Stepwise edits to a minibinder against a Eubacteriales histidine kinase

The target was a histidine kinase from Eubacteriales, or possibly one domain of it.

Target sequence: MDTALANGDFLLGPTGFPRRVSGQEELLQRATIRLRVPQGVFAYQPELGSRIHTLRPDTVDKEANALAMAQEALREMPQVQVKGVSCSGTVPMVVQIQLVWEDGGAEVEVICDGDI

Starting binder sequence: RKHLARAIRFALLAFAEGFLFEDSGDRLPEPGSEEMRRALREMLDNIQARYPNNPDIQDLAEEMRRRFLQ

A model of the two together, with the target as the first chain:
Amino acid sequence: MDTALANGDFLLGPTGFPRRVSGQEELLQRATIRLRVPQGVFAYQPELGSRIHTLRPDTVDKEANALAMAQEALREMPQVQVKGVSCSGTVPMVVQIQLVWEDGGAEVEVICDGDI
Amino acid sequence: RKHLARAIRFALLAFAEGFLFEDSGDRLPEPGSEEMRRALREMLDNIQARYPNNPDIQDLAEEMRRRFLQ
Repeated sequence: MDTALANGDFLLGPTGFPRRVSGQEELLQRATIRLRVPQGVFAYQPELGSRIHTLRPDTVDKEANALAMAQEALREMPQVQVKGVSCSGTVPMVVQIQLVWEDGGAEVEVICDGDI
Repeated sequence: RKHLARAIRFALLAFAEGFLFEDSGDRLPEPGSEEMRRALREMLDNIQARYPNNPDIQDLAEEMRRRFLQ
């Protein structure tokens, strides 16, 4: 069970205590972090994150690369599968990642604006 | 650019609460511990060095120092 996150901070309940998430929301929150965080940023867990941010609009086979990178990012979450990816736009390029799990699914967007 | 900082913020907050990596390892520092503070400081130094020209990342790192390391 995770603490709920929204708008870059903990989500607080009506009593001022952090709101908790579980089930599908927890799964989605963890997957979103792994897809959106650039791999290597956290020295404590250098394998956390994805390489999706390295993709450019002119990357050869960019959707195939995005799919492989998303699967790599989620390798520790075997209950979550990547159903598909699509890339749209150029500056920024948006990678839309379709996720599925046993009782649901969601779409996560990763923005590749070329920032280092 | 703000999108990168938001993603990193979520991961830093999850790390500080000790839940992001709980399924993948048994070596997570306890929230609020000296070990957690050392690990967070190292991570913040790393992201500031990796993105020296990203003001959103630099501001985020300073915010996290104020919030968890002071």

All structures and outcomes below were predicted computationally, and none was verified by experiment.

1. Ala39Val + Met43Leu, in helix 2 of the starting design, was expected to leave affinity about the same. Val39 lay against target Tyr44 as the alanine had. Leu43 kept the methionine's contact with target Phe42 but no longer reached target Tyr44, which also lost its contact with binder Phe15. The branched hydrophobic residues seemed to be tolerated without adding anything, and the starting design remained the template, meaning the best design so far and the basis for the next step.

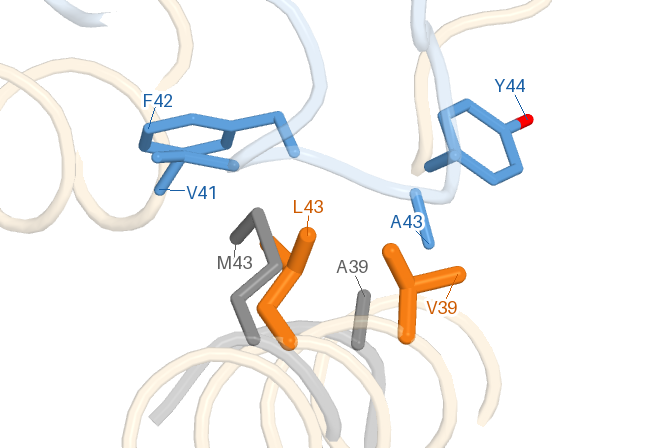
Met43Leu and Ala39Val beside target Phe42 and Tyr44, with old side chains in gray, new ones in orange and target residues in blue. Throughout, dashed lines are the polar contacts of just the one model drawn; the text follows the consensus of the predictions, so the two can differ.

2. Arg9Leu + Tyr51Phe was expected to reduce affinity. In the template, Arg9 in helix 1 hydrogen-bonded to the backbone of target Gly8, and the loop residue Tyr51 rested on target Val41. The edited binder could not be placed reliably, so its contacts were unknown. Leucine's side chain cannot donate a hydrogen bond, which may have mattered, but the effects of the two edits could not be separated.

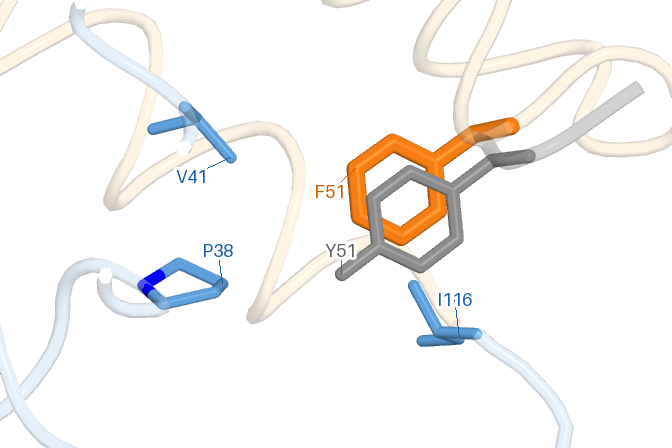
Tyr51Phe with target Pro38, Val41 and Ile116.

3. No appreciable change in affinity was expected from Phe10Trp + Asn54His. In helix 1, Trp10 retained the contacts with target Leu5 and Ile33 and exchanged target Gly8 for Thr32. Loop position 54, previously without a stable partner, gained a hydrogen bond and packing with target Asp115. The contacts did not explain why this addition brought no benefit, and the template was kept.

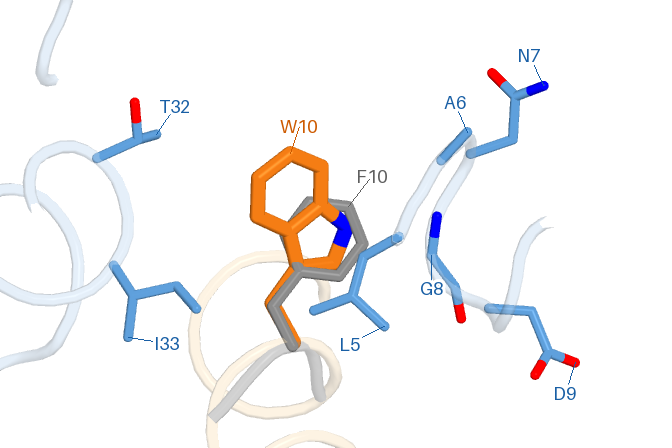
Phe10Trp among target Leu5, Gly8, Thr32 and Ile33.

4. With Ala7Ile + Phe10Ile, both in helix 1, expected affinity stayed level with the template. Each isoleucine took over its predecessor's partners: target Arg36 and Val37 for position 7, and target Leu5, Gly8 and Ile33 for position 10. New contacts elsewhere included a salt bridge from binder Arg1 to target Asp113. Position 10 appeared not to require an aromatic ring, at least in this pairing, but neither edit was adopted.

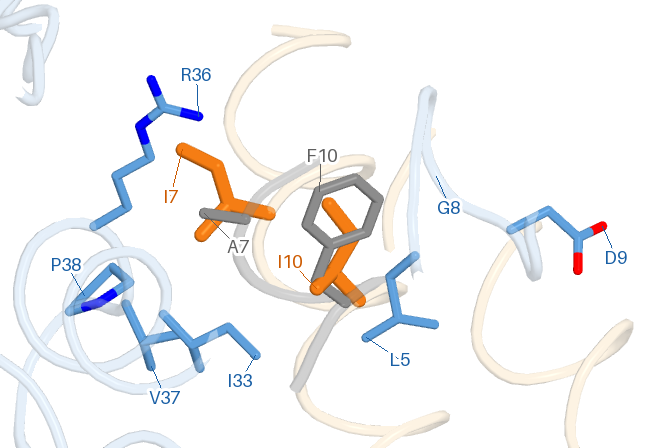
Phe10Ile and Ala7Ile with target Leu5, Gly8, Ile33, Arg36 and Val37.

5. Arg1Ser + Arg9Lys was expected to enhance affinity greatly. At the binder's N-terminus, Arg1 had offered only a backbone hydrogen bond to target Asp113. Ser1 hydrogen-bonded to both target Asp113 and Asp115, with a backbone bond to the latter, and binder Leu4 also settled against Asp115. A short hydroxyl side chain may have fitted these carboxylates better than a long, flexible one. In helix 1, Lys9 preserved the bond to the backbone of target Gly8 and added a salt bridge to target Asp9. These gains apparently outweighed the loss of the salt bridge between binder Asp23 and target Arg30. Neither edit could be credited alone, and both passed into the new template.

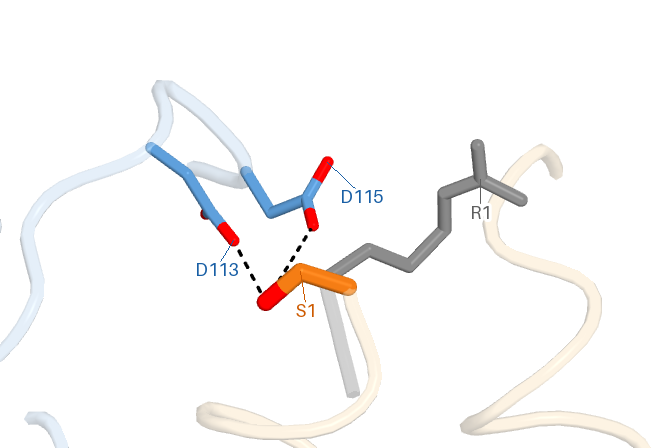
Arg1Ser next to target Asp113 and Asp115.

6. A large reduction in affinity was expected from Ile8Ala + Glu17Tyr. In helix 1 of the template, Ile8 covered target Val41 and Glu17 lay against target Phe10. No dependable binding arrangement emerged for the variant. Shortening Ile8 probably removed hydrophobic packing, although replacing the glutamate with a bulky ring could equally have been responsible.

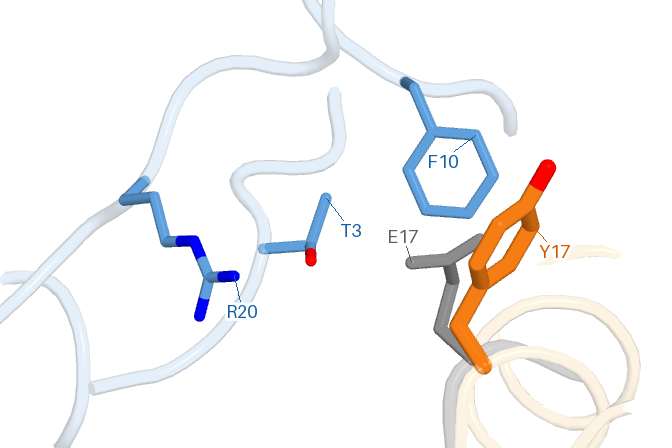
Glu17Tyr with target Thr3, Phe10 and Arg20.

7. Phe10Met + Leu13Ile left expected affinity essentially unchanged. Met10 still reached target Leu5, Gly8 and Ile33, though not Ala6, again suggesting that this helix 1 site accepted various hydrophobic shapes. One turn along, Ile13 kept target Phe10 but gave up target Leu5 and Asp9. Binder Lys9 also lost its hydrogen bond to target Gly8, so that bond by itself seemed dispensable. The template from step 5 was retained.

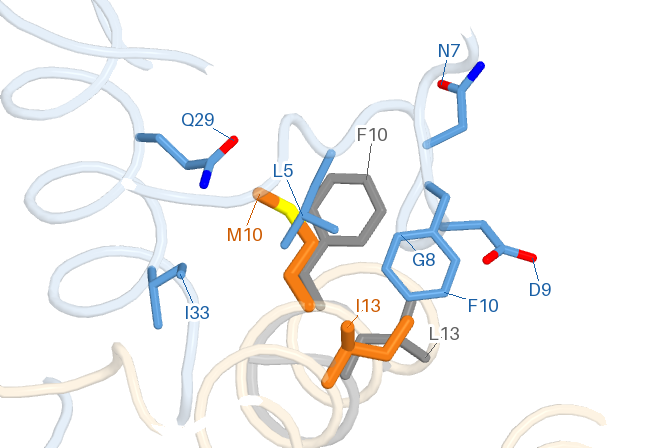
Phe10Met and Leu13Ile near target Leu5, Gly8, Asp9, Phe10 and Ile33.

8. Ala11Ser + Phe19Leu was expected to reduce affinity sharply. Ala11 in helix 1 had touched target Phe42, whereas Ser11 met target Val37, and the adjacent binder Leu12 lost its own contact with Phe42. In the following loop, Leu19 kept the phenylalanine's partners, target Asp2 and Thr3. Burying a hydroxyl among nonpolar side chains was a plausible cost, though the smaller surface at position 19 may have contributed.

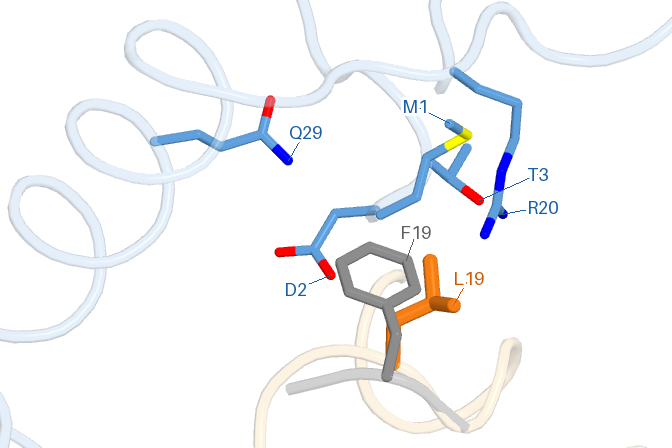
Phe19Leu beside target Met1, Asp2 and Thr3.

9. The loop edits Phe21Asn + Asp23Glu were expected to reduce affinity. Phe21 had nestled against target Phe42, Gln45 and Leu48, while Asn21 made no lasting contact. Asp23 had formed a salt bridge with target Arg34, and the longer Glu23 paired with both target Arg30 and Arg34. The added charge pairing apparently did not repay the lost hydrophobic packing, which extended to binder Leu20 parting from target Ile33 and Leu48.

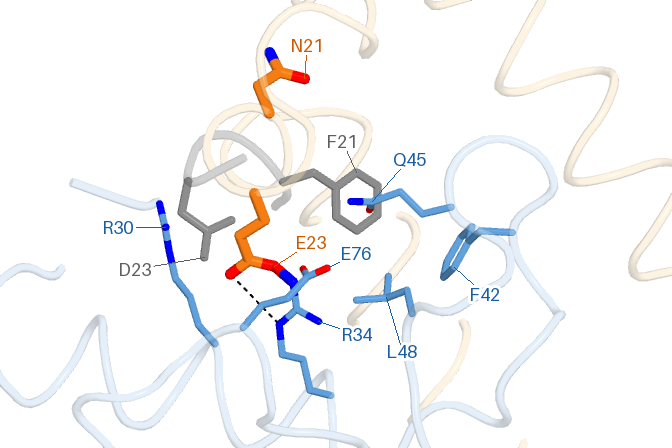
Asp23Glu and Phe21Asn with target Arg30, Arg34, Phe42, Gln45 and Leu48.

10. For Glu17Tyr + Glu63Asp, the expectation was much lower affinity. Tyr17 lay on target Phe10 as the glutamate had. In helix 3, Glu63 had sat near the like charge of target Asp9, and the shorter Asp63 stood clear of the target, which would ordinarily ease repulsion. The contacts therefore did not account for the result. Its resemblance to step 6 cast suspicion on Tyr17, although that edit was not tested alone.

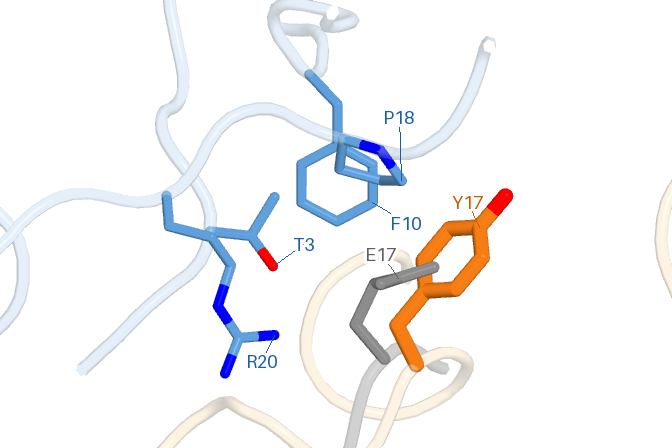
Glu17Tyr with target Thr3, Phe10, Pro18 and Arg20.

11. Lys9Tyr + Phe21Ile was expected to reduce affinity greatly. Tyr9 formed neither the lysine's salt bridge to target Asp9 nor its hydrogen bond to target Gly8. Ile21, although hydrophobic, did not hold the phenylalanine's place against target Phe42, Gln45 and Leu48. Together with steps 2 and 9, this suggested that position 9 benefited from a positive charge and position 21 from the reach of a flat ring, with the share of each unresolved.

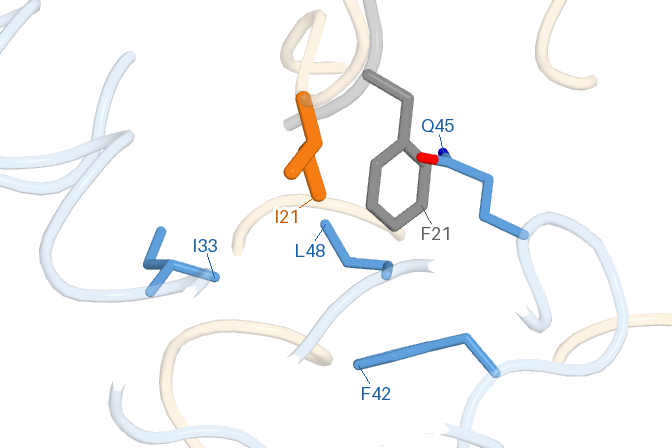
Phe21Ile near target Ile33, Phe42, Gln45 and Leu48.

12. Reduced affinity was expected for Phe10Ile + Phe19Tyr. Ile10 met target Leu5, Gly8 and Ile33 but not Ala6. Tyr19 stayed on target Asp2 and Thr3 and gained a backbone hydrogen bond to target Arg30. Farther away, binder Arg50 and Tyr51 both left target Val41. Because Ile10 had been tolerated in step 4, the added hydroxyl at position 19 was the likelier cause, though the local contacts showed no clear penalty.

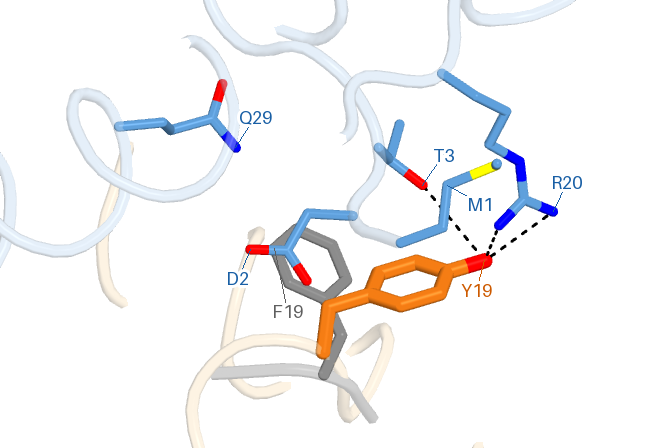
Phe19Tyr with target Asp2, Thr3, Arg20 and Gln29.

13. Glu17Trp + Leu28Val was expected to reduce affinity. Trp17 leaned on target Phe17 in place of target Phe10. The binder's loop residue Leu28 had only grazed target Tyr44, and Val28 had no consistent contact. The hydrogen bonds of binder Ser1 were also rearranged. Since Leu28 had contributed little direct packing, another large ring at position 17 seemed the more probable source of the loss.

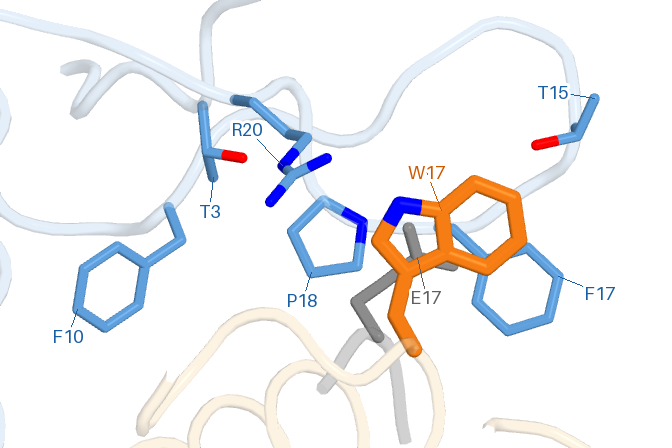
Glu17Trp among target Thr3, Phe10, Phe17 and Arg20.

14. Ser1Arg + Glu17Phe brought a steep fall in expected affinity. Restoring arginine removed the serine hydroxyl that had engaged target Asp113 and Asp115, while phenylalanine replaced the glutamate beside target Phe10. The modelled complex was too uncertain for new contacts to be read. Either edit could have done the damage, as one undid part of step 5 and the other resembled the aromatic replacements of steps 6, 10 and 13.

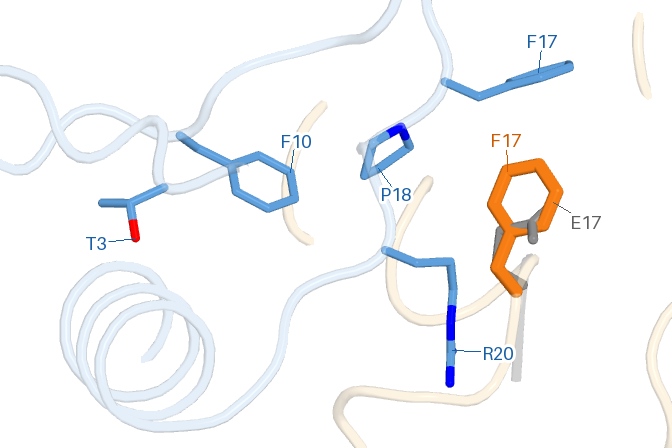
Glu17Phe with target Thr3, Phe10, Phe17, Pro18 and Arg20.

15. Ala11Leu + Glu22Arg was expected to enhance affinity by a wide margin. Where Ala11 had reached only target Phe42, Leu11 extended from helix 1 to target Ile33, Val37, Val41 and Phe42, apparently filling a hydrophobic hollow. That reading also fitted the poor result with serine in step 8. Along the same helix, binder Leu4, Ala7 and Ile8 gained contacts with target His53, Val37 and Pro38, respectively. In the loop, Glu22 had formed a salt bridge with target Arg30 while lying near the like charge of target Asp2, and Arg22 gave up both without finding a stable partner. The contacts pointed to Leu11, but relief of repulsion at position 22 could not be excluded. Both edits were carried into the template.

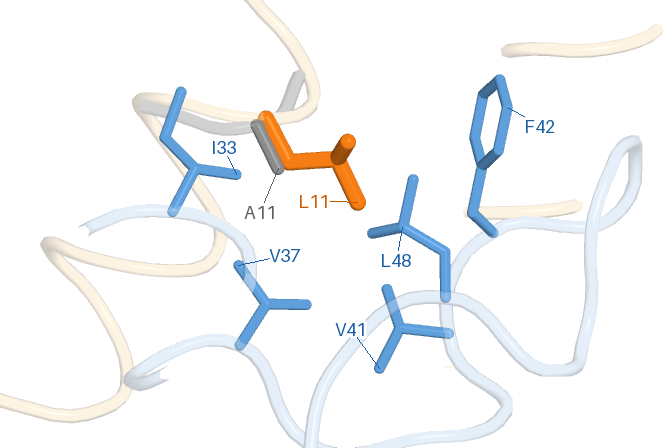
Ala11Leu with target Ile33, Val37, Val41, Phe42 and Leu48.

16. Relative to this template, Asp23Asn + Leu28Phe was expected to reduce affinity. Binder Asp23 had again been paired with target Arg30, and the neutral Asn23 lost that salt bridge, merely brushing target Glu76. Phe28 added target Phe42 to the leucine's contact with target Tyr44, but binder Leu4 and Ile8 lost their contacts with target His53 and Pro38. The missing charge, or a shift caused by the larger ring, may have outweighed the extra aromatic packing.

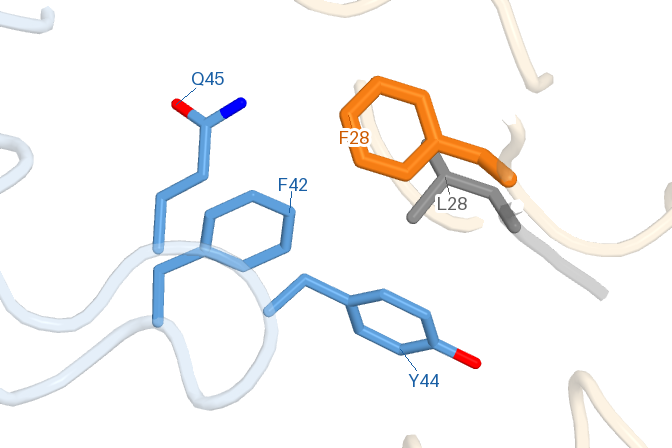
Leu28Phe beside target Phe42, Tyr44 and Gln45.

17. Lower affinity was expected from Arg6Thr + Pro29Leu. Arg6 in helix 1 had made only marginal contact with target Gly8, and the binder's loop residue Pro29 had rested on target Tyr44. Neither replacement engaged the target steadily. Proline both stiffens a loop and stacks well on aromatic rings, so its removal was the more plausible explanation, though it was not isolated. The edits were not kept.

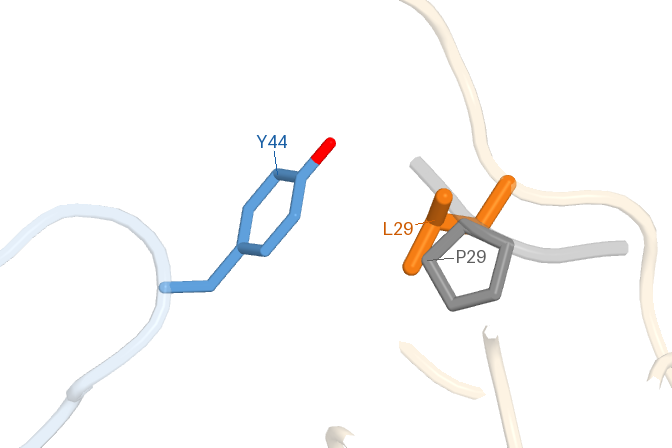
Pro29Leu next to target Tyr44.

The best design overall was the template from step 15, carrying Arg1Ser + Arg9Lys + Ala11Leu + Glu22Arg. Its interface was modelled with confidence, and its expected affinity was far higher than that of the starting design.

Final binder sequence: SKHLARAIKFLLLAFAEGFLFRDSGDRLPEPGSEEMRRALREMLDNIQARYPNNPDIQDLAEEMRRRFLQ

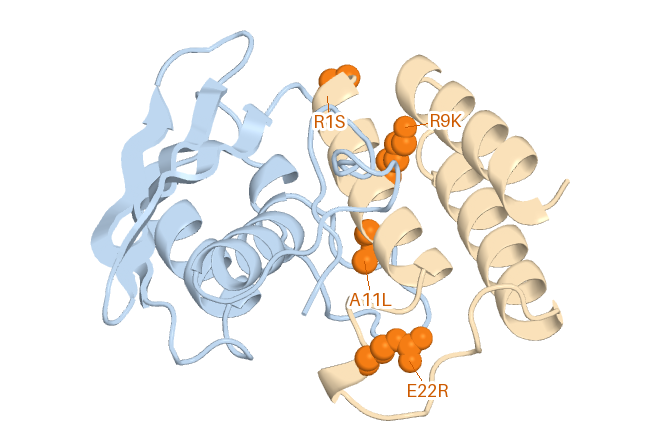
The whole final complex, with the target in pale blue, the binder in pale orange and the side chains that differ from the start as orange spheres.

Overall, the predictions favored a binder whose first helix laid a hydrophobic face across target Ile33, Val37, Val41 and Phe42, with leucine at position 11 and isoleucine at position 8. Binder positions 7, 10 and 13 tolerated other hydrophobic side chains without gain. Polar anchors flanked this core: a small hydrogen-bonding residue at position 1 for target Asp113 and Asp115, lysine at position 9 for target Asp9, and an acidic residue at position 23 for target Arg30. In the binder's loop, the favored designs kept Phe19 against target Asp2 and Thr3, Phe21 against target Phe42, Gln45 and Leu48, and Pro29 against target Tyr44.

The predictions disfavored designs with an aromatic residue in place of binder Glu17, serine at position 11, an uncharged residue at position 9 or 23, or replacements of binder Phe19, Phe21 or Pro29. Because every step combined two edits, these preferences for single positions remained inferences.